Scientist: The target is the thioesterase domain-containing protein from Sandaracinus amylolyticus.

Target sequence: MTPAALEGLLQRAREARDPSVLVAAIPYAQFLGLGLEPDGDGVRGRLRYDESLIGDATIPALHGGTIAALLESTAILDVLWRAEDEIVLPRTITFTIDYLRSGRPVDTLCRASIVRQGKRVVVVDVRAFQDDDESRPIATAVVHLLVARDTSDAD

Starting minibinder: SLERVKEFLRELISDPDDVNINSLYLAFRLLVGVVVDSKGGFGRFTMRYDSESMVESIKEVQKAIKENPNISPEDKKIYLEMAELLKKFFEQ

The two are predicted to dock like this:
Amino acid sequence: MTPAALEGLLQRAREARDPSVLVAAIPYAQFLGLGLEPDGDGVRGRLRYDESLIGDATIPALHGGTIAALLESTAILDVLWRAEDEIVLPRTITFTIDYLRSGRPVDTLCRASIVRQGKRVVVVDVRAFQDDDESRPIATAVVHLLVARDTSDAD
Amino acid sequence: SLERVKEFLRELISDPDDVNINSLYLAFRLLVGVVVDSKGGFGRFTMRYDSESMVESIKEVQKAIKENPNISPEDKKIYLEMAELLKKFFEQ
């Protein structure tokens, strides 16, 4: 996606007050049931449950990779949603995840919080939770995102 | 069953030139998730996304997939094809 297309996507999402439009910045996210929805003045991620997302049928439990995808995508799209000056798609530098509890076969919500807003790097804390209970997350992560142009261009 | 994950991976394998870098990172994360789930699904995991670290991580994922007796030969084929494609992309 070109910078102009990304900027247009963000503008359309904001004008429509519909953050779900931003999921198009990550082309295969909708295929996995990853979505983005309003959360007060911000946004939150949602992984829509489907039985094809079950990784361990004996519990049952959601596949850890899809929970990680929800956490990372929510961090990226939250930062994009908040961008004001230079519109770039945030790129993951590091992703540290803690898997805390099995994900049950229901929808999973994800909320991001910016821990540090640097000029080039944003540090985001994200948590995935079910039953609207953020106090008992199934997983948490810290994501370091590059929000500047490619390092070859950004000197 | 992981059918949605496998469908996503098959689509990327069939048309690797028509995806952005974030879709490749998503595919990588899904492969890592296969490995994490095979190890019990709990704990802390860190991934670094520079090319050299990605290639190293992909090699570890390939080894873990090959050595896992709980992954069917058919599923291994899909996962290893995607891993090889990712490795080639990041080795460039």

Colleague: Every structure and effect on binding here comes from computation, not experiment.

Scientist: In what direction, if any, would the binder replacement L2H move binding?

Colleague: It's predicted to stay put. L2, in the first helix, rests against target G55 and H63. Histidine does too, adding a hydrogen bond to G55 while the backbone bond moves from target S52 to I54. Losses elsewhere may offset the addition. The starting design remains our template for the next variant.

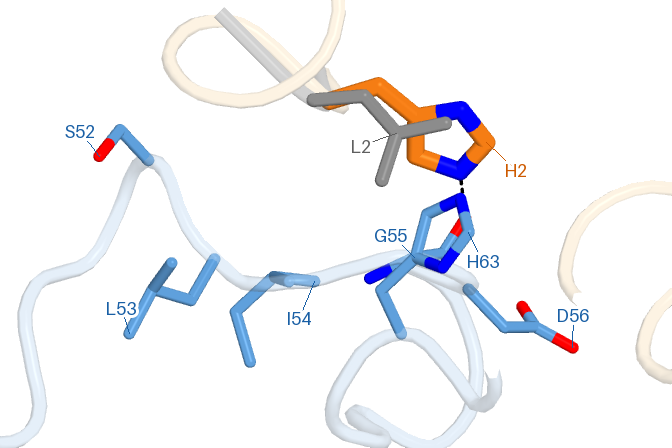
L2H near target S52, I54, G55 and H63, with the old side chain gray, the new one orange and target residues blue. The close-ups each come from a single predicted structure, whose polar contacts are dashed; a bond that most other predictions lack is treated as absent in the text.

Scientist: Is the F45V variant an improvement over the template?

Colleague: No, predicted binding is on par. On the binder's strand, valine gives up the ring's contact with target Y99 but keeps the backbone hydrogen bond to target I97. That suggests the ring is dispensable, though the template keeps it.

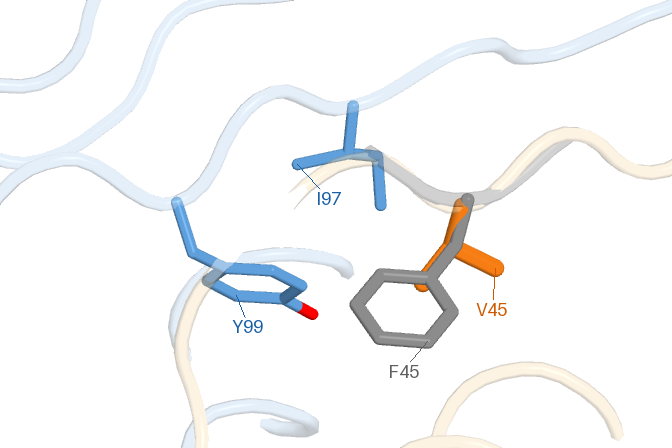
F45V beside target I97 and Y99.

Scientist: Is binding lost or gained with G33H?

Colleague: It's predicted to decline. G33, in the binder's second helix, only grazes target H63 through G65. Histidine reaches target L32, G65 and T66 and hydrogen-bonds to Y28, but the binder shifts and its L2 loses contacts. Glycine's small size probably lets the helix sit close, and we keep it.

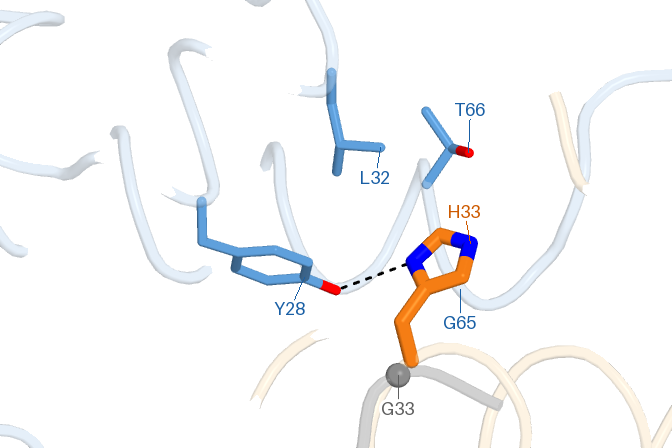
G33H near target Y28, L32, G65 and T66, with the old binder overlaid on the new pose.

Scientist: After F45L, does the binder hold the target more or less avidly?

Colleague: Apparently neither, in the prediction. Like valine, leucine preserves backbone pairing with target I97 and loses contact with target Y99. Either smaller hydrophobic side chain seems tolerated, and the template stands.

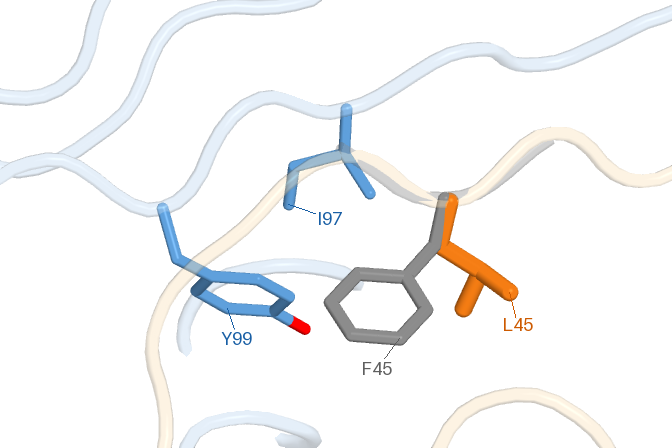
F45L beside target I97 and Y99.

Scientist: Which word fits binding with L26Q and R29L together, stronger or weaker?

Colleague: Stronger, as modelled. Both sit in the second helix. Binder L26 touched target L32 and A69; glutamine lies against Y28 and A69 and hydrogen-bonds to the target's S73 and A69 backbone. Binder L29 gives up arginine's salt bridge to target E72 but still meets A68 and F95. An amide may suit those polar partners, and leucine the nonpolar patch, but their effects aren't separated. Both enter the template.

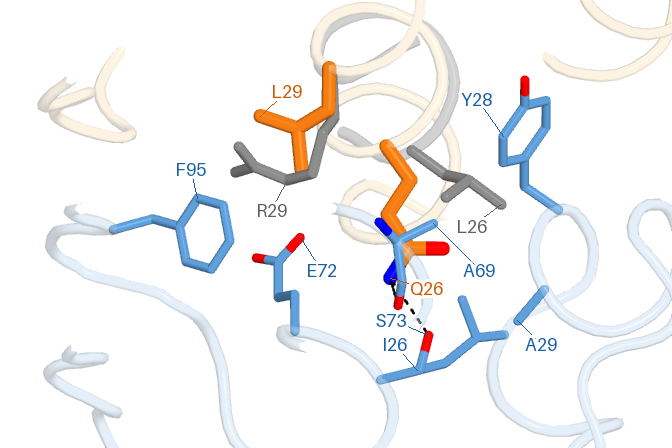
L26Q and R29L among target Y28, A69, E72, S73 and F95.

Scientist: Which way, if any, would S23T with F42V move binding?

Colleague: Downward, by prediction. In the second helix, threonine still touches target Y28 but lacks serine's hydrogen bond to its backbone. In the loop before the strand, valine scarcely reaches target L100 and R101, where phenylalanine rested. Binder Q26 also loses hold of target A69. Either replacement could be responsible, and neither is kept.

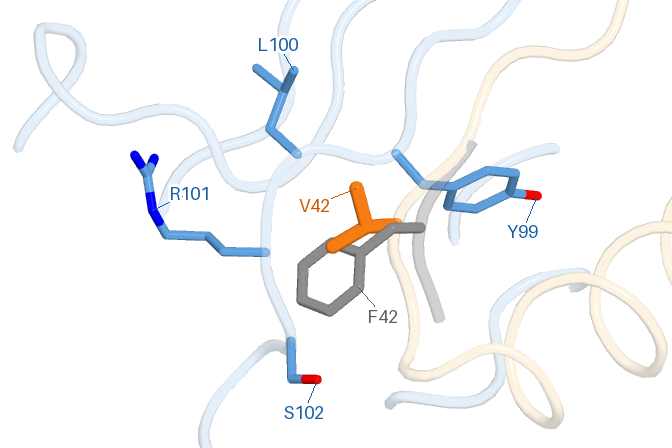
F42V near target Y99, L100 and R101.

Scientist: Does the D37Y variant improve on the template?

Colleague: No, it's a predicted step backward. Binder D37, in the second helix, hydrogen-bonds to the backbone of target G64. Tyrosine trades that for contact with target P60, A61, G64 and Y99, while binder N22 and Q26 lose hydrogen bonds to the target's backbone. The added bulk apparently doesn't repay those losses, so D37 stays.

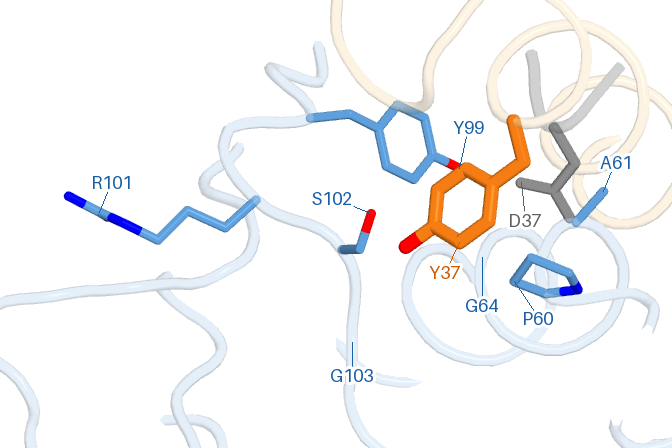
D37Y among target P60, A61, G64 and Y99.

Scientist: Is binding lost or gained with L30F?

Colleague: It's gained, according to the prediction. Both side chains reach from the second helix to target I59 and H63, and the larger ring may cover that surface better. Binder N22 also picks up target I76, and binder Y25 meets target T92, although hydrogen bonds to target A69 and E72 go. F30 joins the template.

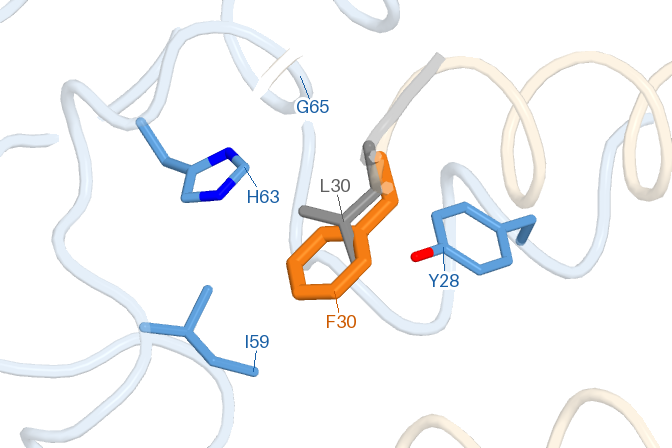
L30F near target Y28, I59, H63 and G65.

Scientist: With N20D and V34A, is binding more or less avid?

Colleague: Computed binding looks unchanged. In the loop before the second helix, aspartate stays against target P27 but loses the hydrogen bond to target A25's backbone, plausibly because it lacks asparagine's donor group. Binder position 34, within that helix, only brushes target H63 either way. Neither replacement carries forward.

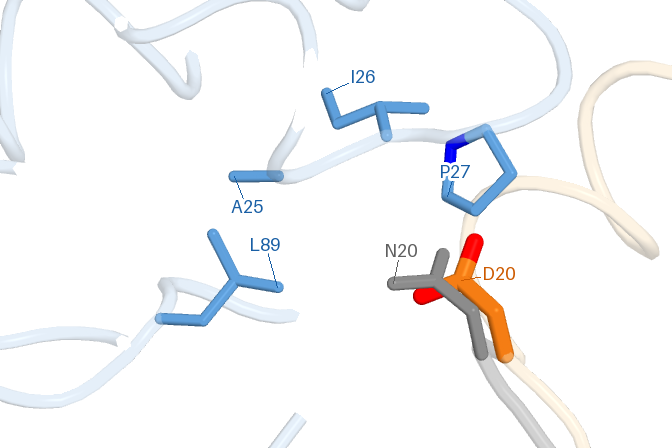
N20D near target A25, P27 and L89.

Scientist: Stronger or weaker for the R4K variant?

Colleague: Neither; predicted binding is about equal. In this template, R4 on the first helix hardly meets target F31, and lysine is similarly peripheral, with the same charge. Binder L2 gains contacts while binder N20 and S23 lose some. We keep R4.

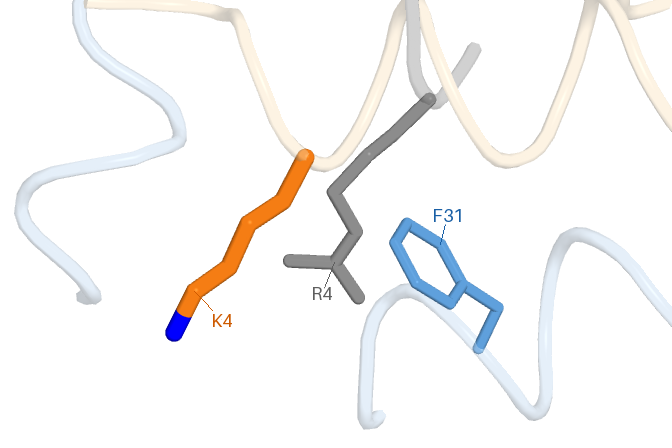
R4K beside target F31, with the old binder overlaid on the new pose.

Scientist: In what direction, if any, does L2F take binding?

Colleague: None, as computed. Binder L2 now only skims target D56, whereas phenylalanine settles against target H63. Meanwhile binder A27 and Y49 lose touch with target Y28 and F95, respectively, perhaps cancelling any benefit. The template is unchanged.

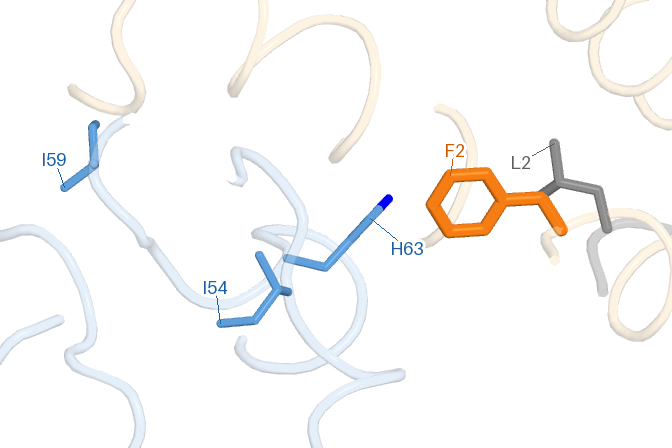
L2F near target I54, I59 and H63.

Scientist: Is N20D with R44K an improvement over the template?

Colleague: No, it's modelled as on par. Binder D20 again lacks the bond to target A25. On the strand, lysine lies against target T96 and D98 as arginine did, but without the salt bridge to D98. Neither polar link looks essential, though new contacts from binder L2 and L9 may compensate. Neither replacement is adopted.

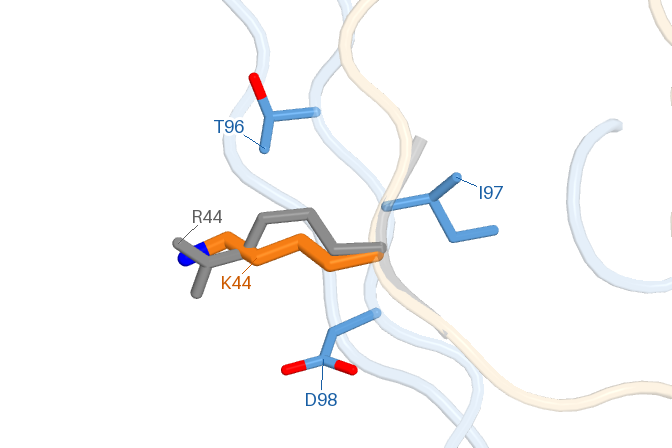
R44K beside target T96, I97 and D98.

Scientist: Do R4F and Y25R together lose or gain binding?

Colleague: Predicted binding declines sharply. Binder F4 makes fuller contact with target F31. In the second helix, though, Y25 rested on target T92, and arginine instead puts a positive charge near target R91, which also loses contact with binder I21. Repulsion is a plausible cause, although this variant doesn't isolate it. Both replacements are dropped.

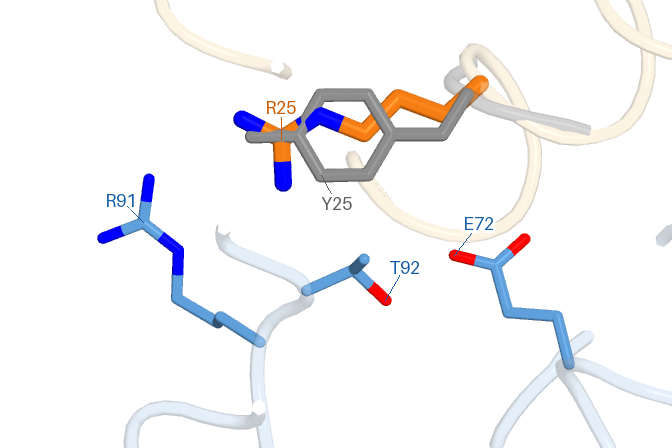
Y25R near target E72, R91 and T92.

Scientist: After F8D and N22D, does it bind more or less avidly?

Colleague: Far less avidly, the prediction says. F8, in the first helix, nestles against target P27, Y28 and F31, while aspartate scarcely reaches F31. In the second helix, N22 touches target I76 and hydrogen-bonds to the backbone of target P90; aspartate does neither. Charge likely suits these nonpolar surroundings poorly, and aspartate can't donate that bond. Either loss could dominate, and the template keeps F8 and N22.

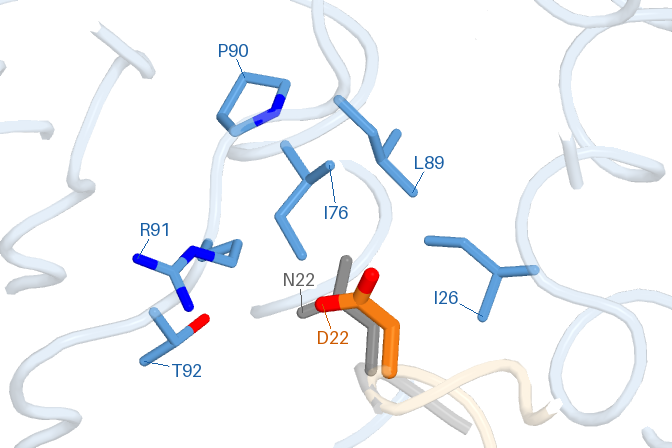
N22D near target I76, L89 and P90.

Scientist: Pick the word for binding with V5N and F45V: stronger or weaker?

Colleague: Stronger, in the prediction. V5, in the first helix, touched target F31; asparagine instead hydrogen-bonds to target Y28 and the backbone of S52. Binder L2 and L9 also gain contacts, while binder V45 again keeps its pairing with target I97 and loses Y99. F45V alone made little difference, which points to V5N, though that comparison used an earlier template. Both are kept.

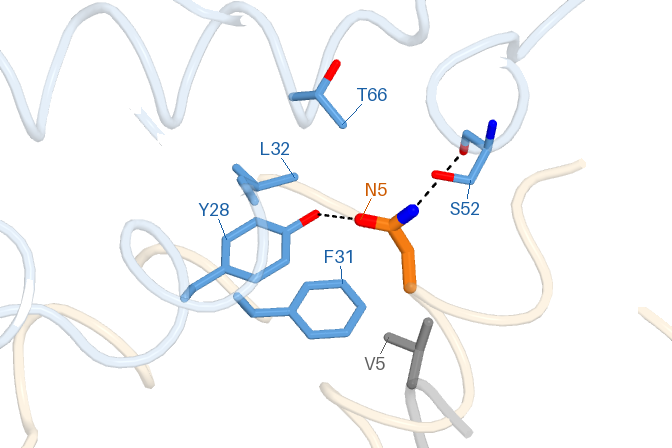
V5N near target Y28, F31 and S52, with the old binder overlaid on the new pose.

Scientist: Which design comes out best overall?

Colleague: The one carrying V5N, L26Q, R29L, L30F and F45V. Its predicted binding is far better than the starting design's, and its interface is modelled with confidence.

Final sequence: SLERNKEFLRELISDPDDVNINSLYQAFLFLVGVVVDSKGGFGRVTMRYDSESMVESIKEVQKAIKENPNISPEDKKIYLEMAELLKKFFEQ

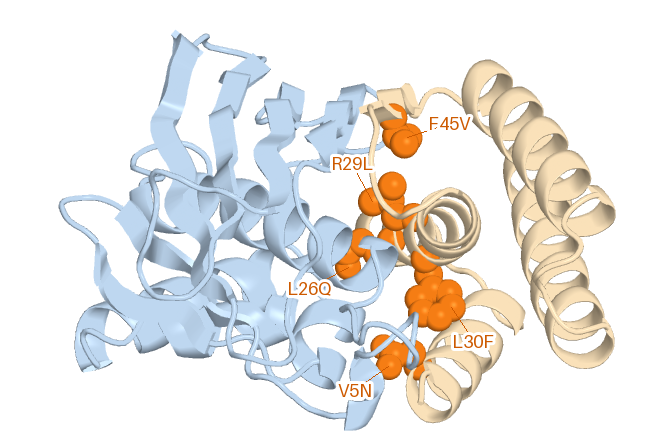
The final complex, with the target pale blue, the binder pale orange and side chains that differ from the start as orange spheres.

Scientist: So what does this target want from a binder?

Colleague: The predictions favor nonpolar contacts interspersed with well-placed hydrogen bonds. The best design has aromatic rings at binder 8, against target P27, Y28 and F31; at binder 25, against target T92; at binder 30, against target H63; and at binder 42, against target L100 and R101. Binder L29 covers target A68 and F95.

Amides at binder 5, 22 and 26 reach target Y28, P90 and S73, respectively, while binder S23 and D37 bond to the target's backbone. Many of these preferences are inferred from paired replacements. The binder's strand and flanking loops pair through their backbone with target I93 to Y99, with some side-chain freedom at binder 44 and 45.

The predictions argue against bulk at binder 33 and 37 and, less directly, against positive charge near target R91, aspartate at binder 8 and 22, and threonine at binder 23 combined with valine at 42.